Biochemist: An arginine in one of the target's loops meets a backbone group and acidic side chains of the binder all at once. It belongs to a uroporphyrin-III C/tetrapyrrole methyltransferase from Sulfolobaceae, and the binder is a 71-residue minibinder.

Target: MNLYGIGIGPGDPELITLKALKMIRKVDAIVVPVSSLKLTYNAVKPYLGGKEVIEFNLPVRRDRSEYRKLADSISSYREVAYVTLGDPAFYSSLYRLSEHVSVAEVVPGISSFSWCSALHKIPIGLGDEKVLISPGNLDGSYKADTFVFMKGETEAPIKCGNGYFTVSIKRSAQSRNG

Starting design: GKIDFDFPKGFDDIDEALNYMEYDLEEAIEKGGSKEDFERVKKYFSKKVGKDLFKSKDVKKLYNEKLKKLN

This is the structural model for those sequences.
């Protein structure tokens, strides 16, 4: 059995990659992490075309037994994809499942901060600028030219999202080493 | 507020956060909590996910459906 990770981008159907679409068509089944609101499921649904879907209700408190049970249940398939909103590199439960199942390939997706940078027409980094990505507010001991906050409400001036898919960006004019 | 919620410090996928929120709302129902307990859950997850969390129709619907069970 081969497990693939697939990033499906920020929700805009024009921002799914061709490689993600090819992988969805290739695999026998698609594991979709779900809540009762089915956010990821609804984002991937247009591309499924009758593909078998395995809904994985994400465990509260990161119960490792639920990931092991998922790993066992998918072992009978030949090829399975695990879907992530945005890009699997950033805070994806794929990497919790990967503790129990080797990942054969990861298909990247357009991350929320790449999407947000484009919407506001601002760079994340230029030259030798340092970029820090964090799940939320940081204390003043962290230094960077650009902060990208992928979760939670911050005081960062550039914000994107629709309430449950929030990212914010703060750039400093002081970082002119170049 | 009377329910001692064990709020998460962090989460991976957004669906994980939403599952945790739903779990906390169910805990309040099961333990005979109040509308104030529900507001504390709403406030916490709005802060951790984003201030516009409860502008989502689906989130509002879920919350209000659970709130009706609170007695």
């Amino acid at each position: 059995m081969n497990l693939y990770g697939i990033g499906i981008g920020p929700g805009d159907p024009e921002l799914i990659t061709l490689k993600a679409l090819k992988m969805i068509r290739k695999v026998d089944a698609i594991v979709v992490p779900v809540s009762s609101l089915k956010l990821t499921y609804n984002a991937v649904k247009p591309y499924l075309g009758g593909k078998e879907v395995i809904e994985f209700n994400l465990p509260v408190r990161r119960d490792r037994s639920e990931y092991r049970k998922l790993a066992d249940s998918i072992s009978s398939y030949r090829e399975v994809a695990y879907v992530t909103l945005g890009d699997p590199a950033f805070y994806s439960s794929l990497y919790r499942l990967s503790e129990h199942v080797s990942v054969a390939e990861v298909v990247p997706g357009i991350s929320s901060f790449s999407w947000c940078s484009a919407l506001h027409k601002i760079p994340i980094g230029l030259g030798d600028e340092k970029v820090l990505i964090s799940p939320g507010n940081l204390d003043g001991s962290y230094k960077a030219d650009t902060f990208v906050f992928m979760k939670g409400e911050t005081e960062a001036p550039i914000k994107c999202g629709n309430g449950y898919f929030t990212v914010s960006i703060k750039r400093s004019a002081q970082s002119r080493n170049g | 507020g009377k329910i001692d919620f064990d709020f998460p410090k962090g989460f991976d996928d957004i669906d994980e956060a939403l599952n945790y929120m739903e779990y906390d709302l169910e805990e309040a129902i099961e333990k005979g909590g109040s509308k104030e307990d529900f507001e504390r859950v709403k406030k916490y997850f709005s802060k951790k996910v984003g201030k516009d969390l409860f502008k989502s129709k689906d989130v509002k619907k879920l919350y209000n459906e659970k709130l009706k069970k609170l007695n």

Structural biologist: That is target R62, which forms salt bridges with binder D12 and E16. All structures and binding effects here are computed, not measured.

Biochemist: What does D52->E do?

Structural biologist: Binder D52, in a loop, only grazes target G163. The mutant ranks about the same and is set aside. Glutamate brushes target T166 instead, so the position seems peripheral.

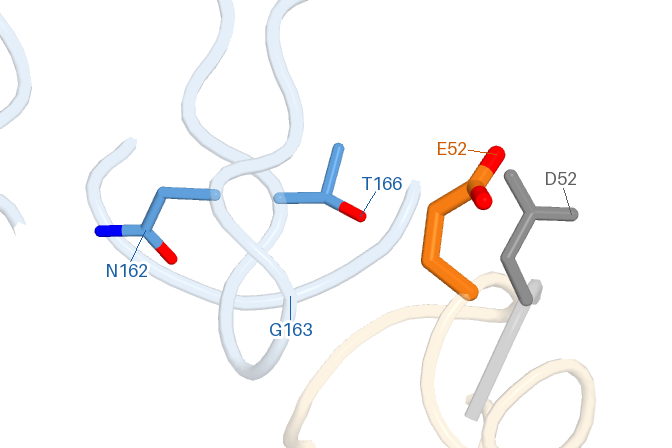
D52->E near target G163 and T166, with the old side chain gray, the new one orange and target residues blue. In every panel, a dashed line is a polar contact in that particular model; only those that persist from model to model count as bonds in the text.

Biochemist: And V49->R?

Structural biologist: V49, in binder helix 2, hydrogen-bonds through its backbone to target G152 and T166. Predicted affinity falls sharply, and no reliable complex emerges. A long, charged side chain may be hard to accommodate where the chains come so close.

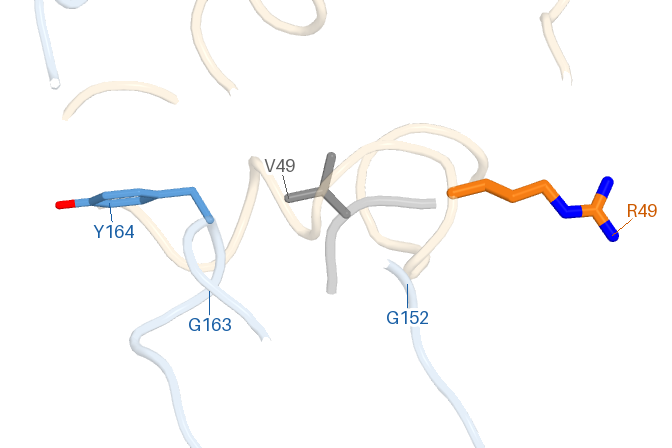
V49->R overlaid on the earlier pose, with target G152, G163 and Y164.

Biochemist: How about G50->A + V59->P?

Structural biologist: Loop residue G50 lightly touches target G152 and T166, while V59 in helix 3 rests against target L37. The mutant ranks far lower, with its placement uncertain. Proline could disrupt the helix, or alanine could strain the loop; their effects cannot be separated.

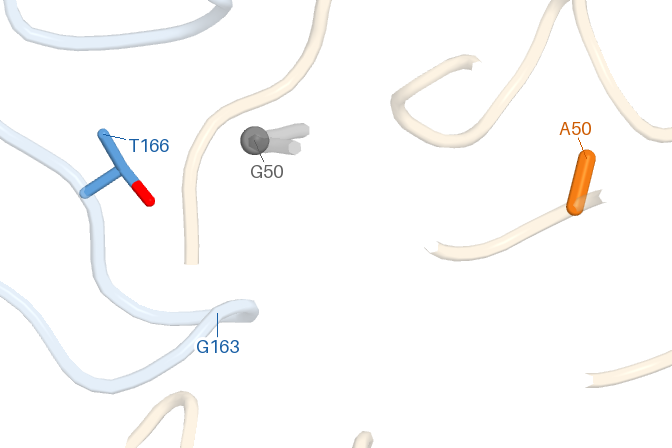
G50->A overlaid on the earlier pose, with target G163 and T166.

Biochemist: What about D12->E + L53->P?

Structural biologist: Both are loop positions. D12 pairs with target R62 and R96, and its backbone bonds to target K151; L53 skims target G163. Together they are predicted to weaken binding greatly, leaving no dependable pose. Altered salt bridges or a constrained backbone could be responsible.

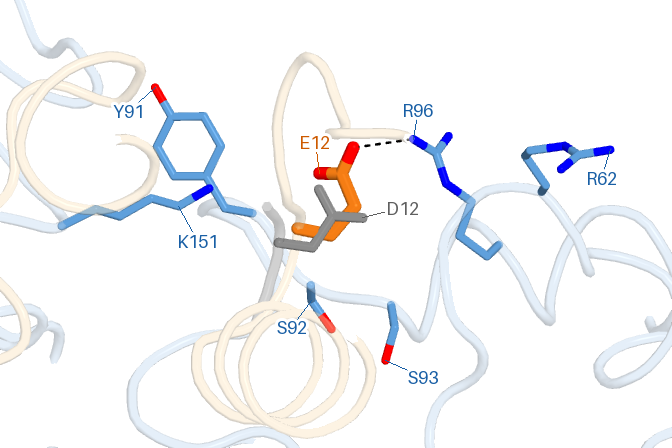
D12->E with target R62, R96 and K151.

Biochemist: And D13->E?

Structural biologist: D13, just before helix 1, lies against target L58 and S93, hydrogen-bonding to the serine's side chain and backbone. Predicted affinity rises, and this becomes the working design. Glutamate keeps those contacts and reaches target S92, although binder D12 loses its bond to K151. The extra methylene probably improves packing while preserving the carboxylate.

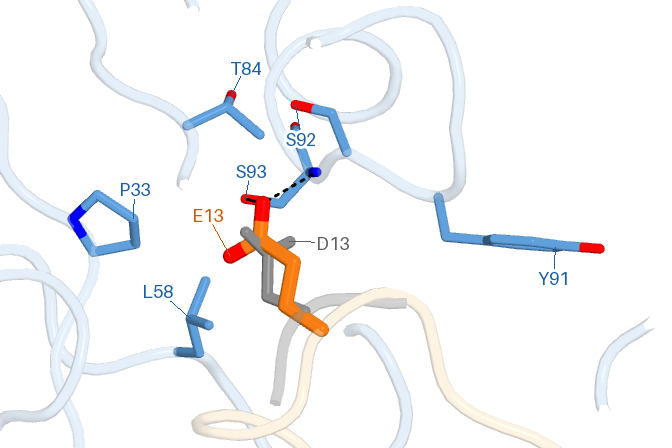
D13->E with target L58, S92 and S93.

Biochemist: What happens with D24->F + V49->M?

Structural biologist: D24 in helix 1 has no lasting target contact, and V49 now leans on target Y164. The mutant ranks higher, so both mutations join the working design. F24 grazes target R61, M49 makes a backbone bond with target G152, and the D12 bond to K151 returns, while some other contacts shift. Flexible, nonpolar methionine may fit well, but neither mutation can take sole credit.

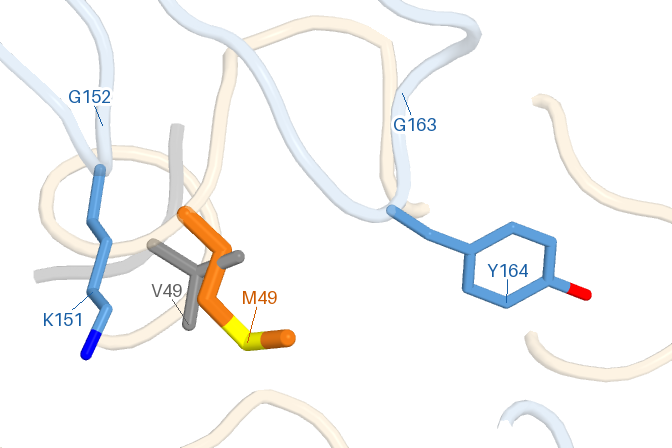
V49->M with target K151, G152 and Y164.

Biochemist: And F11->W?

Structural biologist: Loop residue F11 bonds to target K151 through its backbone. Predicted affinity is essentially unchanged, so phenylalanine stays. Tryptophan keeps that bond, which needs no particular ring, though binder K47 and K48 lose their backbone bonds to the target.

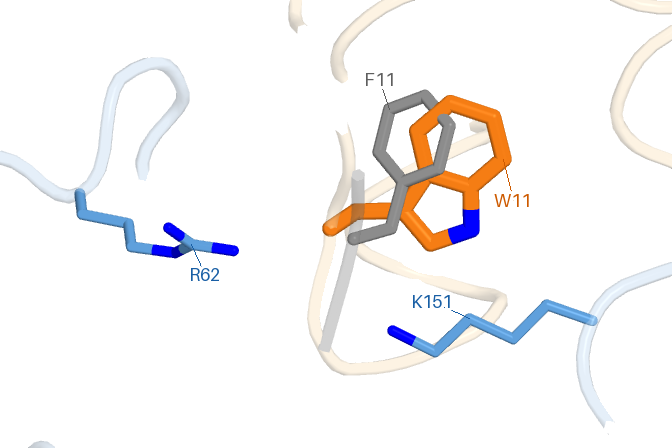
F11->W with target R62 and K151.

Biochemist: How does Y20->T fare?

Structural biologist: Y20 in helix 1 covers target V60 and R61 and hydrogen-bonds to the R61 backbone. The mutant ranks about level and is not adopted. Threonine only brushes V60, and the contacts do not explain why losing the ring costs so little.

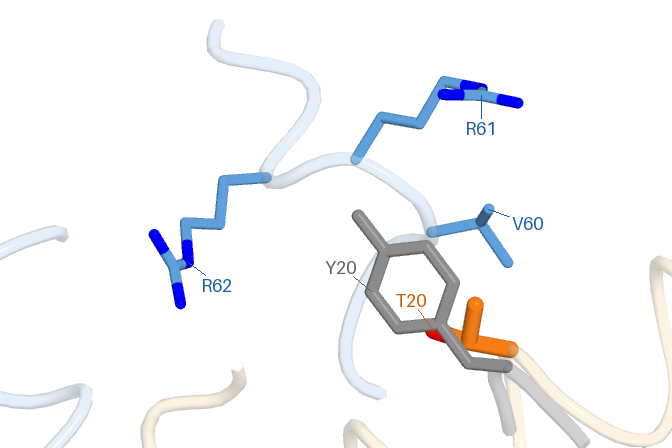
Y20->T with target V60, R61 and R62.

Biochemist: And D15->E?

Structural biologist: D15, early in helix 1, sits against target V34 and S35. It hydrogen-bonds to the backbones of target S35, L39 and T40, and to the S35 and T40 side chains. The mutation is predicted to strengthen binding and enters the working design. Glutamate retains that network and adds packing against target P33, L39, T40 and L58, suggesting that it fills the pocket better.

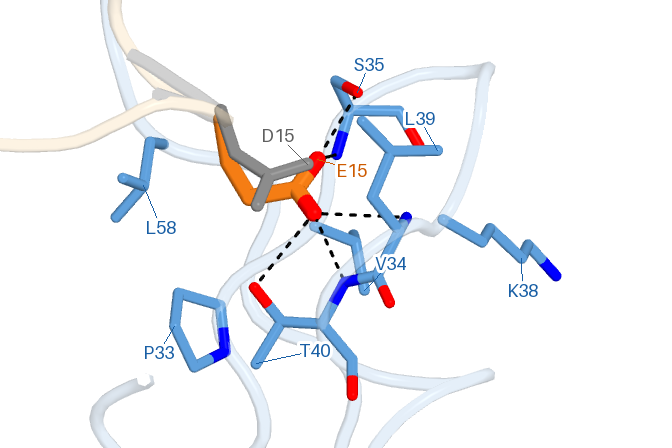
D15->E with target P33, V34, S35, L39, T40 and L58.

Biochemist: What about E22->P + M49->Q?

Structural biologist: E22 in helix 1 hydrogen-bonds to target S36. M49 now lies on target F165 and shares a backbone bond with target T166. Predicted affinity falls steeply, and the binder finds no convincing position. Proline may break the helix, and polar glutamine may suit F165 poorly; either could contribute.

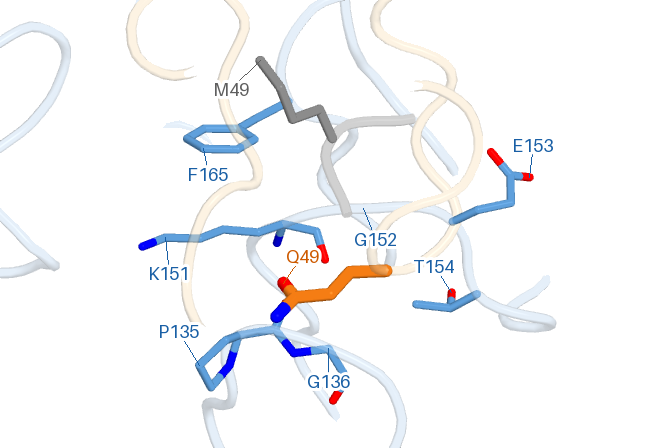
M49->Q overlaid on the earlier pose, with target K151, G152 and F165.

Biochemist: And L18->R?

Structural biologist: L18 in helix 1 nestles against target L37 and L39. The mutant ranks far lower and yields no trustworthy complex. Placing a charge among these leucines probably spoils a hydrophobic patch.

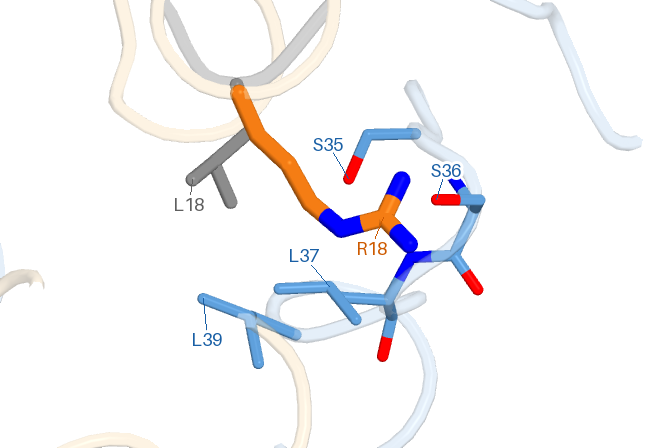
L18->R overlaid on the earlier pose, with target L37 and L39.

Biochemist: What does M49->N do?

Structural biologist: The starting point is again methionine against target F165, with its backbone bonded to T166. The mutation is predicted to weaken binding, so methionine stays. Asparagine merely grazes target N137, and binder K47 and K51 lose contacts with target E153, although binder K55 gains a salt bridge to it. Considering arginine and glutamine too, this position seems to prefer nonpolar side chains.

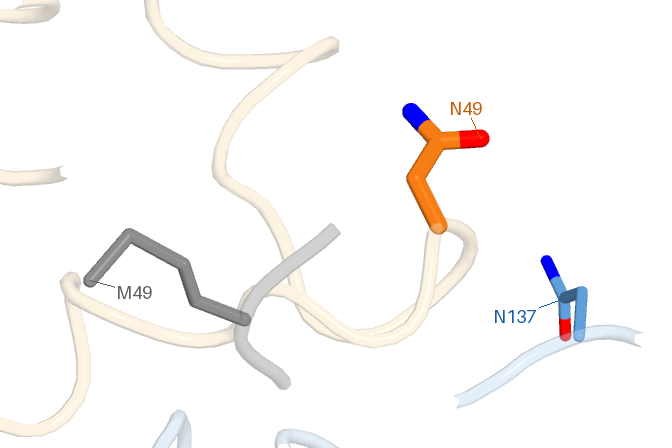
M49->N near target N137, with the old binder overlaid on the new pose.

Biochemist: And K51->Y?

Structural biologist: K51, in the loop after helix 2, lies along target E153 and bonds to it through the binder backbone. Predicted affinity falls. Tyrosine scarcely reaches E153, binder K47 loses its bond there, and binder A17 and M49 leave target F165. Lysine's flexibility and positive charge may help seat this loop.

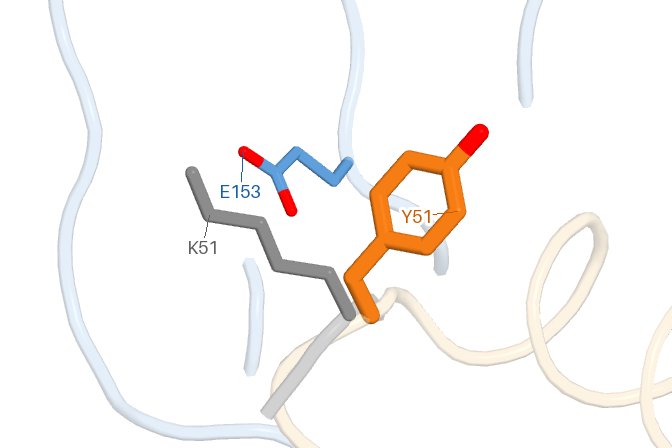
K51->Y with target E153.

Biochemist: How about K51->I?

Structural biologist: It replaces the same lysine against target E153. This mutant also ranks lower, so lysine remains. Isoleucine makes only glancing contact, and the K47 bond and A17 packing disappear again. With aromatic and branched replacements behaving alike, losing lysine is the likely cause.

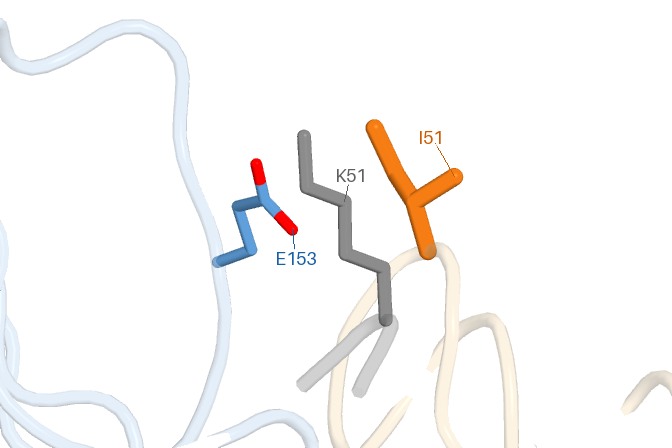
K51->I with target E153.

Biochemist: And K47->N?

Structural biologist: K47 in helix 2 shares a backbone hydrogen bond with target E153. Predicted affinity holds steady, and the working design is unchanged. Asparagine preserves the bond, so the side chain seems to matter little.

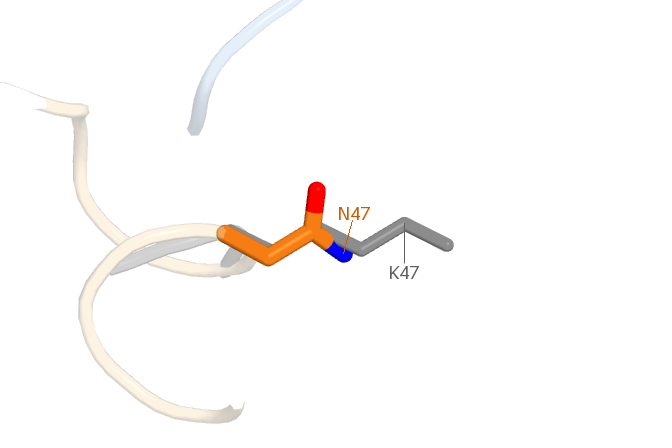
K47->N, with no target residue close enough to be drawn.

Biochemist: What does D12->E do on its own?

Structural biologist: D12 still bridges target R62 and R96, with its backbone bonded to K151. The mutation is predicted to weaken binding and is dropped. Glutamate keeps R96 and K151 but loses R62, and binder A17 slips off target F165. Aspartate's shorter reach apparently suits both arginines. This may explain part of the earlier result with L53->P, though the surrounding design differs.

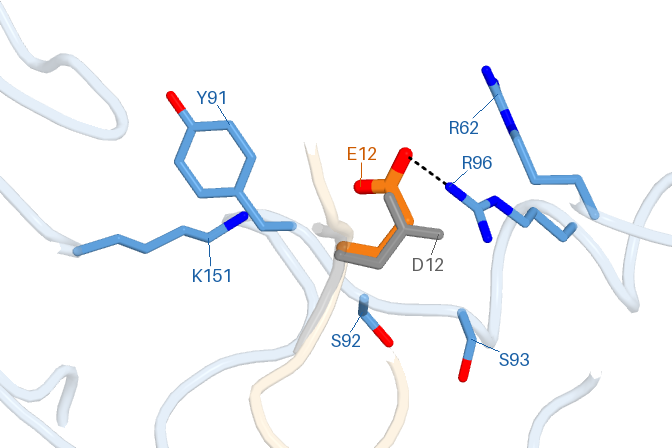
D12->E with target R62, R96 and K151.

Biochemist: Which design comes out best?

Structural biologist: The one carrying D13->E + D15->E + D24->F + V49->M. It ranks far higher than the start, and its interface is predicted with confidence.

Final design: GKIDFDFPKGFDEIEEALNYMEYFLEEAIEKGGSKEDFERVKKYFSKKMGKDLFKSKDVKKLYNEKLKKLN

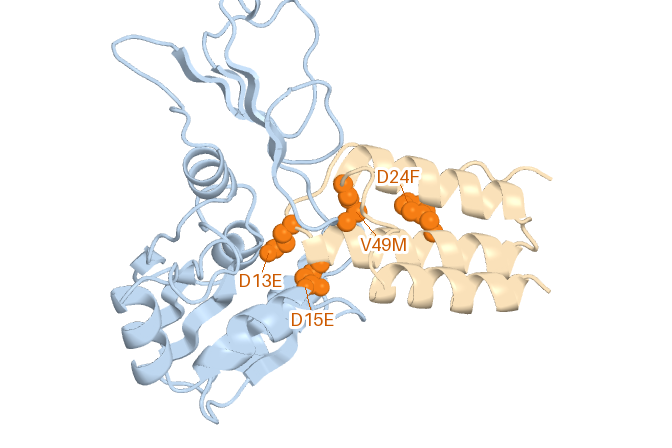
The final complex, with the target pale blue, the binder pale orange and side chains that differ from the start as orange spheres.

Biochemist: So what does this target want from a binder?

Structural biologist: The predictions favor acidic side chains of the right length around the start of helix 1: aspartate at binder position 12 for target R62 and R96, glutamate at 13 for S92 and S93, and glutamate at 15 for the pocket around S35 and T40. They also favor leucine at 18 against target L37 and L39, a nonpolar residue such as methionine at 49 beside F165, and lysine at 51 beside E153. Binder positions 11, 20, 47 and 52 tolerate the replacements tried.

They argue against arginine at 18, polar or charged residues at 49, a longer acid at 12, and tyrosine or isoleucine at 51. Proline at 22, 53 or 59 also looks risky, though each appears only alongside another mutation.